Biochemist: The target is a PRC-barrel domain-containing protein from TACK group archaea, possibly just one domain of it.

Its sequence is: MARKISELYEMQVYTSDGQYLGITEDFVFDDVEGKLAALVVSTGRRGEKRTIPYDAVKACKDIYIVQV

The starting minibinder, 81 residues long, is: MSPEEARERVRRRAREVQEALRRNGGDANSPEVQEALRRYMEAAELAGISPRMVANIVYKLAGIMQRNPEAAERIFDQLLQ

The two are predicted to dock like this:
């Protein structure tokens, strides 16, 4: 999957079976290998967040599709 | 301006941040990095990209530049494609 700045922020995230998870709010870099390690997804109220390993990303165009 | 021109400007400003961080050893508080960051945020906003998120990227990479410059450079190279 290509990683571009425009693809890292404020993008909608869905599961591969179509469930809406939320909006990308943050991410984690691997500072040993020098790569994107994870997306942090805001799932709604009360600041709930899910950290999704970037390996789970199956598609990234207008939205993220993740296998979770 | 066209979407392609806006994205190219964003990439140019991101490279300027990378260069400023490199020259300043990852010190995001340096005046040079702060000015490059301001321009990057401005270009991002014009391109419909959250200025907050690009600032977050810069601060994360600044920290990595201090700890592991090679890793920070690899991440910048990936993001500037």
């Amino acid at each position: 999957m290509a990683r571009k700045i425009s693809e890292l922020y404020e993008m909608q995230v869905y599961t591969s079976d179509g469930q809406y998870l939320g909006i990308t709010e943050d991410f984690v870099f691997d500072d040993v290998e020098g790569k994107l390690a994870a997306l942090v997804v805001s799932t709604g109220r009360r600041g709930e967040k899910r950290t999704i390993p970037y390996d789970a990303v199956k598609a990234c165009k207008d939205i993220y599709i993740v296998q979770v | 301006m066209s979407p392609e021109e806006a994205r190219e400007r964003v990439r140019r400003r991101a490279r300027e941040v990378q260069e400023a961080l490199r020259r300043n050893g990852g010190d995001a508080n340096s005046p040079e990095v702060q000015e490059a960051l301001r321009r990057y945020m401005e270009a991002a906003e014009l391109a419909g990209i959250s200025p907050r998120m690009v600032a977050n990227i810069v601060y994360k990479l600044a920290g990595i530049m201090q700890r592991n410059p090679e890793a920070a450079e690899r991440i910048f190279d990936q993001l500037l494609q």

Where is the site?

Structural biologist: It covers the target's loop from I5 to E10, the strands and connecting turn from T24 to L36, and Y54 on a helix. Every structure and outcome here is computed by a prediction model, with no binding measured.

Biochemist: Take the best design so far as the reference. What does A71→M do?

Structural biologist: A71, on binder helix 4, rests against target D31. The swap is predicted to be deleterious. No reliable pose emerges, so I can only suggest that methionine lacks room there.

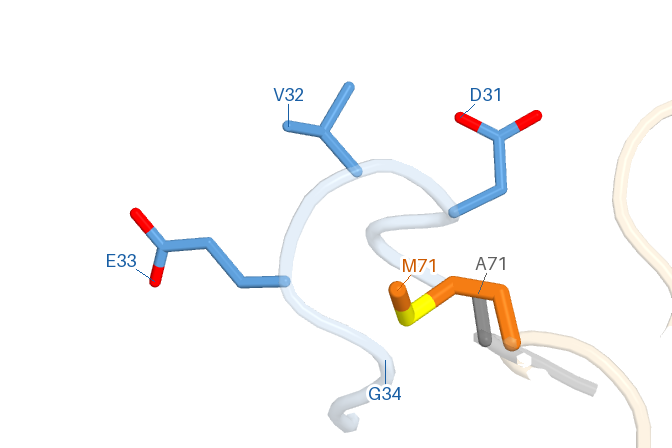
A71→M beside target D31, V32, E33 and G34, with the old side chain gray, the new one orange and target residues blue. These views use one predicted model apiece and draw its polar contacts as dashes; some don't hold up in repeat predictions, and the text doesn't count them.

Biochemist: And L61→W + Q81→I?

Structural biologist: L61, on helix 3, packs against target F29, while the terminal Q81 grazes target K4. This variant underperforms in silico. Its placement is uncertain; tryptophan may crowd F29, but the swaps cannot be judged separately.

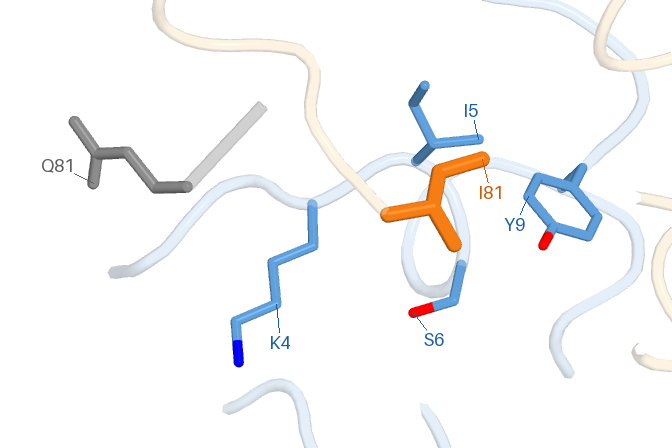
Q81→I near target K4, I5, S6 and Y9, with the variant laid onto the earlier pose.

Biochemist: What about R74→K?

Structural biologist: R74, on helix 4, hydrogen-bonds to the target backbone at V32 and E33. The swap is predicted to be neutral, so the reference stays. Lysine gives up those bonds and lies against target G34, apparently at little cost in this design.

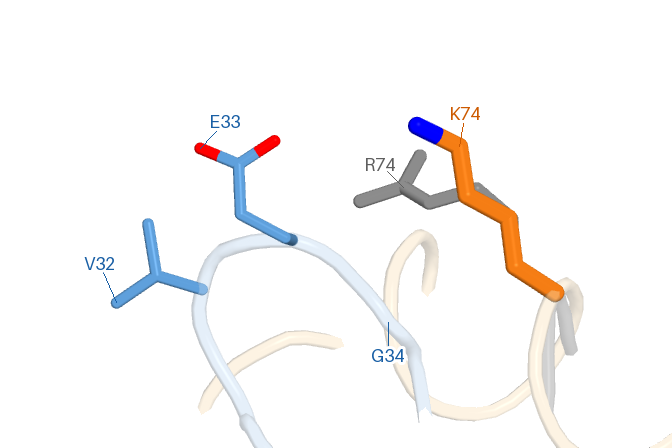
R74→K beside target V32, E33 and G34.

Biochemist: How does Y40→H fare?

Structural biologist: Y40, on helix 2, only brushes target I5. The variant is far superior by the score and becomes the reference. Histidine packs against target Y9 and hydrogen-bonds to it, and the pose shifts. On helix 1, binder R7 now meets target E7, V10 meets target Y9, and R11 bonds to the backbone of target S6. Some contacts go, including binder I57 with target I5. The smaller ring probably lets the binder settle around Y9.

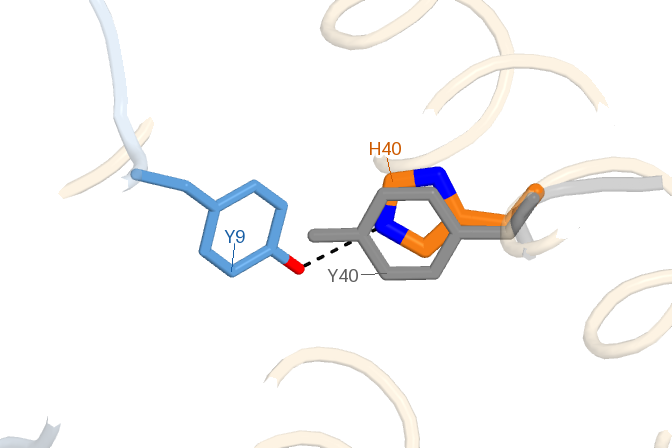
Y40→H beside target Y9, with the old binder laid onto the new pose.

Biochemist: With H40 in place, what does K60→Q do?

Structural biologist: K60, on helix 3, forms a salt bridge with target D26, bonds to the backbone of F27 and lies against F29. The swap is predicted to be strongly deleterious. Glutamine keeps only the F29 contact, and helix 1 loses contacts too. The missing positive charge is the likely cause.

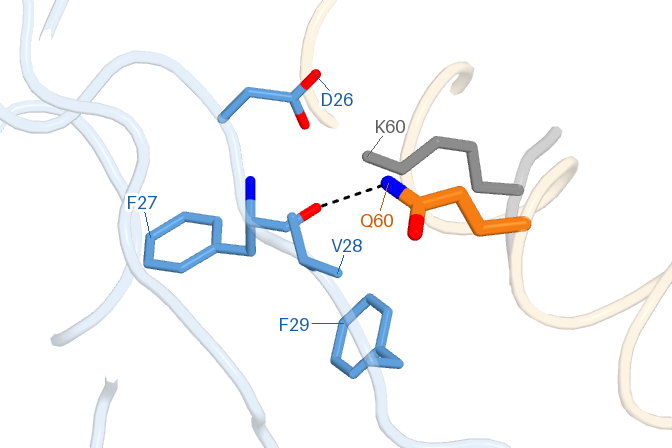
K60→Q beside target D26, F27, V28 and F29.

Biochemist: And the combination E35→A + K60→Q?

Structural biologist: E35, on binder helix 2, has no lasting target contact, and K60 starts as just described. The pair is far inferior by the score. Here glutamine keeps the bond to target F27's backbone, and A35 stays clear of the target. Both Q60 variants lack the bridge to target D26, suggesting that a hydrogen bond cannot replace it.

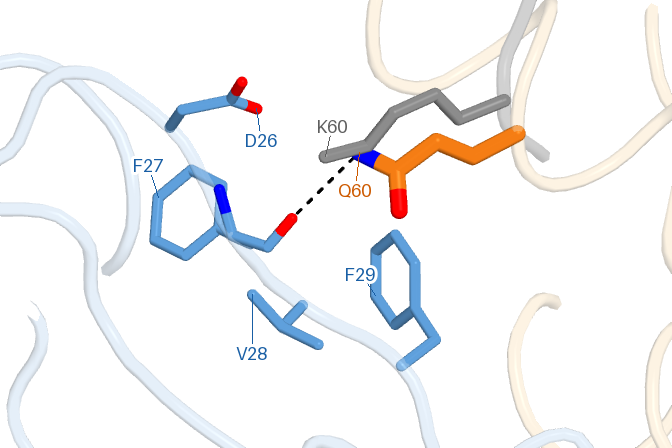
K60→Q in the paired variant, with target D26, F27, V28 and F29.

Biochemist: What happens with L79→H?

Structural biologist: L79, on helix 4, nestles among target L8, F27, F29 and L36. The variant underperforms badly in silico. Histidine merely skims target R3, K4, I5 and L36, and binder H40 loses its bond to target Y9. A polar ring seems ill suited to this hydrophobic patch.

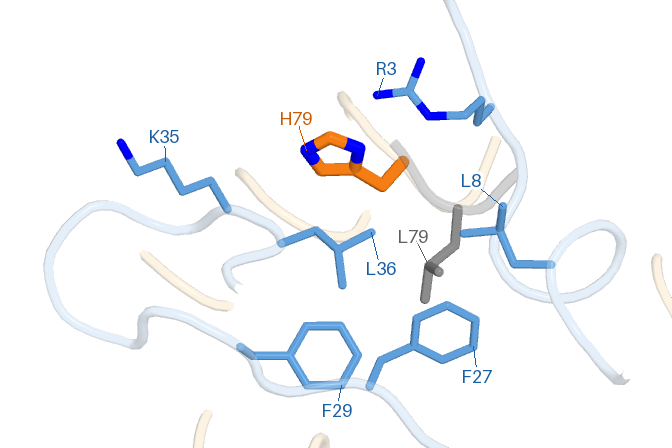
L79→H with target R3, L8, F27, F29, K35 and L36.

Biochemist: What about V10→I + Q18→R?

Structural biologist: Both sit on helix 1, where V10 touches target Y9 and Q18 has no steady partner. The pair is predicted to be beneficial, and both swaps join H40 in the reference. I10 still touches Y9 and R18 stays free, while the bond from binder R11 to target S6 disappears. Isoleucine may fit the ring better, but neither swap is tested alone.

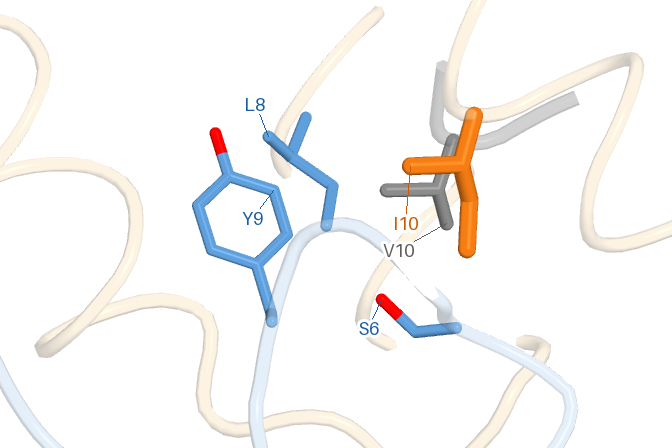
V10→I beside target S6, L8 and Y9.

Biochemist: And S50→R + I75→V?

Structural biologist: The backbone of S50, in a binder loop, bonds to target E10; I75, on helix 4, covers target F29, G34 and K35. The variant is far inferior by the score. Those contacts persist and R50 adds a salt bridge to E10, but binder L79 leaves target F27. Valine may underfill the interface, though either swap could be responsible.

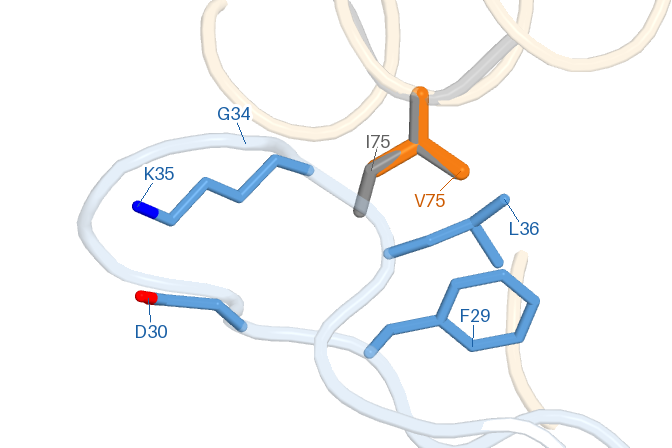
I75→V with target F29, D30, G34, K35 and L36.

Biochemist: How does R11→E turn out?

Structural biologist: R11, on helix 1, now just grazes target E7 and L8. The swap is predicted to be strongly deleterious. Glutamate gains a salt bridge to target K4 and a hydrogen bond to S6, but binder I10 and H40 stop packing against target Y9. The new attraction may draw the binder out of a better arrangement.

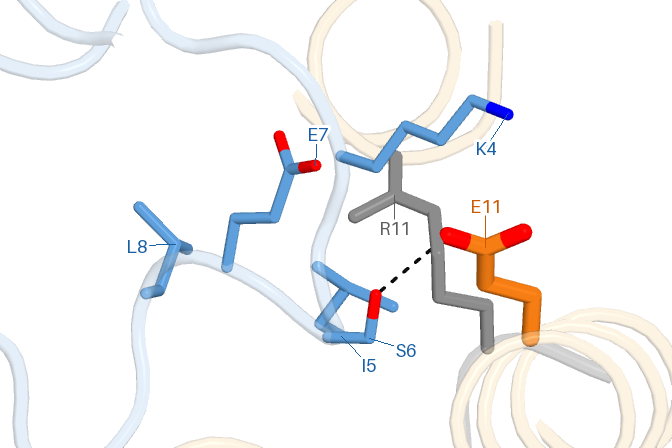
R11→E beside target K4, I5, S6, E7 and L8.

Biochemist: What does R74→K do on the present reference?

Structural biologist: Here R74 bonds to the backbone of target E33 and touches G34. The variant underperforms by a wide margin in silico. Lysine keeps only G34, and binder H40, Q78 and L79 each lose some packing. The same swap is neutral in the starting design, so arginine's reach to the backbone may matter more in the shifted pose.

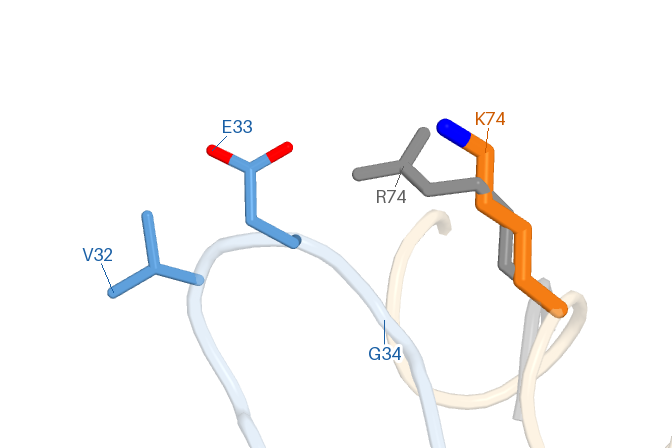
R74→K on this reference, beside target V32, E33 and G34.

Biochemist: And R7→Q + S50→D?

Structural biologist: R7, on helix 1, makes a salt bridge with target E7, and S50 has its backbone bond to target E10. The pair is predicted to be neutral and is not kept. Q7 touches E7 without the bridge, and D50 preserves the bond, which needs no particular side chain. This bridge looks dispensable.

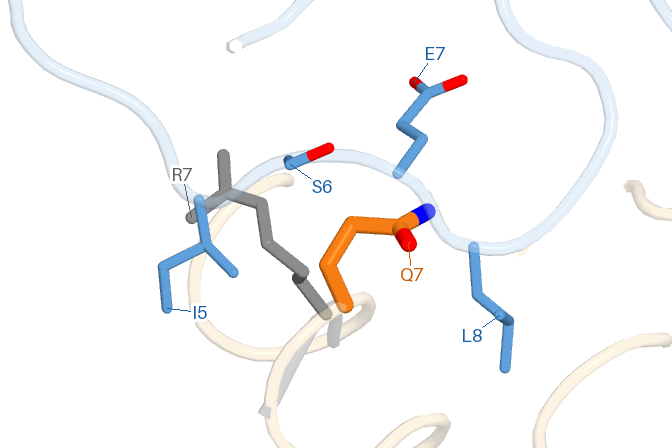
R7→Q beside target I5, S6, E7 and L8.

Biochemist: What about P3→Y?

Structural biologist: P3, at the start of helix 1, makes no stable contact with the target. The variant is level by the score, leaving the reference unchanged. Tyrosine finds no partner either, presumably because it lies outside the interface.

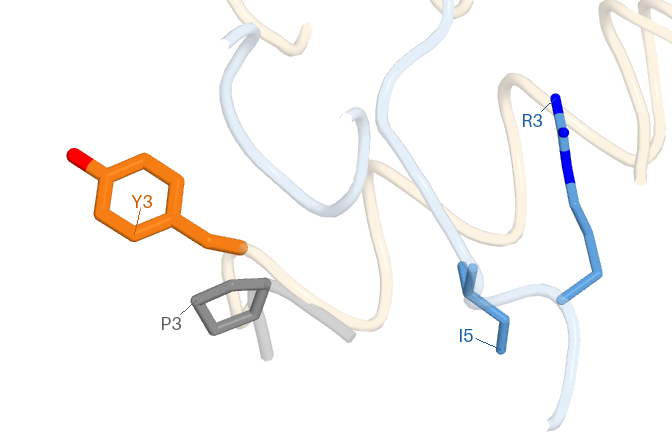
P3→Y with target R3 and I5.

Biochemist: How does M53→S fare?

Structural biologist: M53, on helix 3, spans target Y9, E10 and E25. The swap is predicted to be deleterious. Serine scarcely reaches E10, and is probably too short to fill the space methionine occupies.

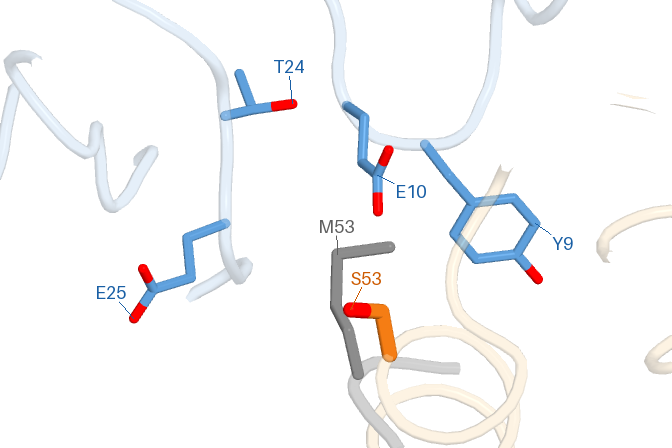
M53→S with target Y9, E10, T24 and E25.

Biochemist: And I57→T + R74→T?

Structural biologist: I57, on helix 3, contacts target Y9 and F27, while R74 meets target E33 and G34. The variant is inferior by the score. Both threonines keep the packing partners, but the bond to E33's backbone goes. That loss could explain it, as could a hydroxyl placed among aromatic rings.

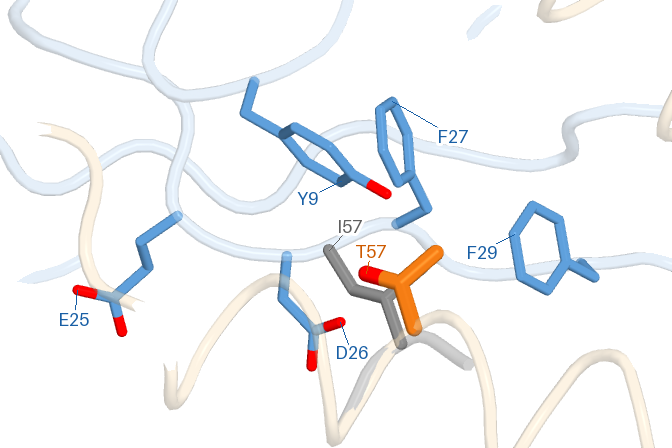
I57→T with target Y9, E25, D26, F27 and F29.

Biochemist: What does Q78→E do?

Structural biologist: Q78, on helix 4, lies against target L36 and hydrogen-bonds to its backbone. The variant underperforms severely in silico. Glutamate only brushes target R3, and the binder gains contact with target I5 while losing packing on Y9. Glutamine's amide can donate a hydrogen bond and a carboxylate cannot, which may be the difference.

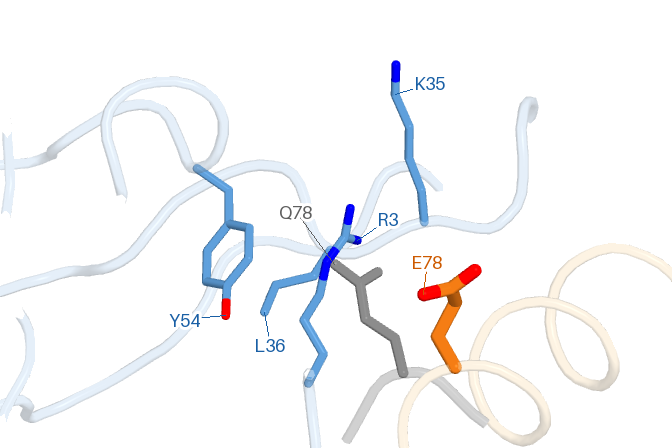
Q78→E with target R3, K35, L36 and Y54.

Biochemist: What about H40→L + A47→F?

Structural biologist: On helix 2, H40 packs and hydrogen-bonds with target Y9, and A47 has no steady target contact. The pair is predicted to be strongly deleterious. There is no trustworthy pose to inspect. Leucine cannot make that hydrogen bond, but the bulky phenylalanine might also disturb the binder.

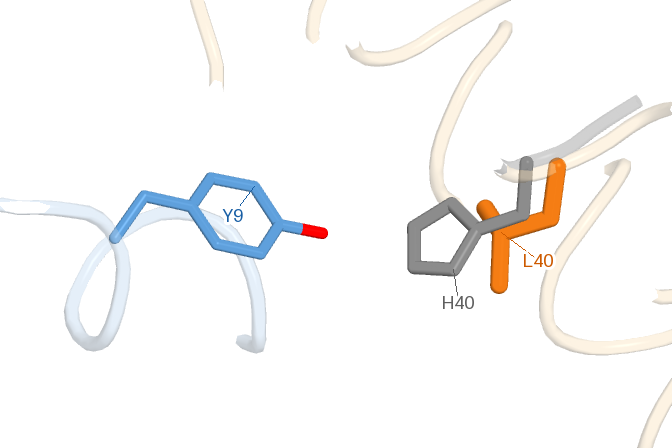
H40→L beside target Y9.

Biochemist: And Q78→W?

Structural biologist: Q78 again starts with its packing and backbone bond at target L36. The variant is far inferior by the score. Tryptophan contacts target L36 and Y54 but loses the bond, and contacts with target Y9 suffer. Both replacements of Q78 drop that bond, suggesting that it helps position the whole binder.

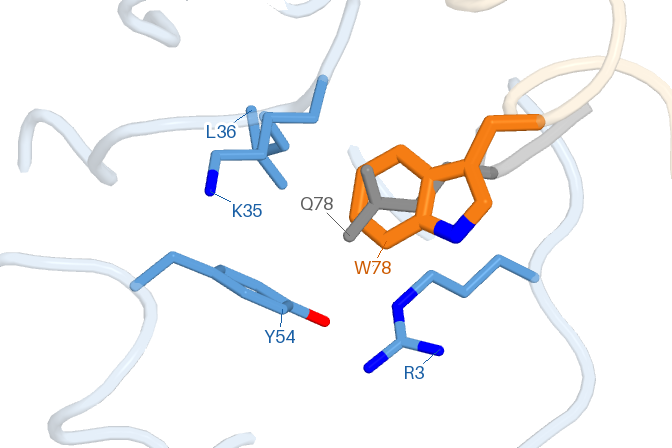
Q78→W with target R3, K35, L36 and Y54.

Biochemist: Which design comes out best overall?

Structural biologist: The one carrying Y40→H + V10→I + Q18→R. It far outperforms the starting design in silico, and its interface is predicted with confidence.

Its sequence is: MSPEEARERIRRRAREVREALRRNGGDANSPEVQEALRRHMEAAELAGISPRMVANIVYKLAGIMQRNPEAAERIFDQLLQ

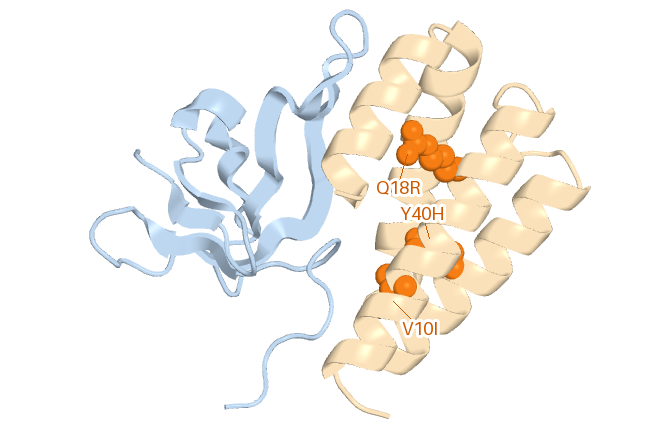
The whole final complex, with the target pale blue, the binder pale orange and the side chains that differ from the start as orange spheres.

Biochemist: So what does this target want from a binder?

Structural biologist: The predictions favor engaging two regions at once. Around target Y9, they favor histidine at binder position 40, supported by nonpolar side chains such as I10, M53 and I57. Over target F27, F29 and L36, they favor leucine at 79, with binder L61, I64 and I75 also covering F29.

The preferred polar anchors are lysine at 60 for target D26, glutamine at 78 for the backbone of target L36 and, in this pose, arginine at 74 for the backbone of target E33. Binder positions 3 and 7 appear more tolerant.

The predictions disfavor removing the charge at 60, putting a polar ring at 79, shortening 53 or enlarging 71. They also caution against chasing salt bridges at the rim, since the variants that gain one at 11 or 50 lose packing on the target's aromatic residues and fare far worse.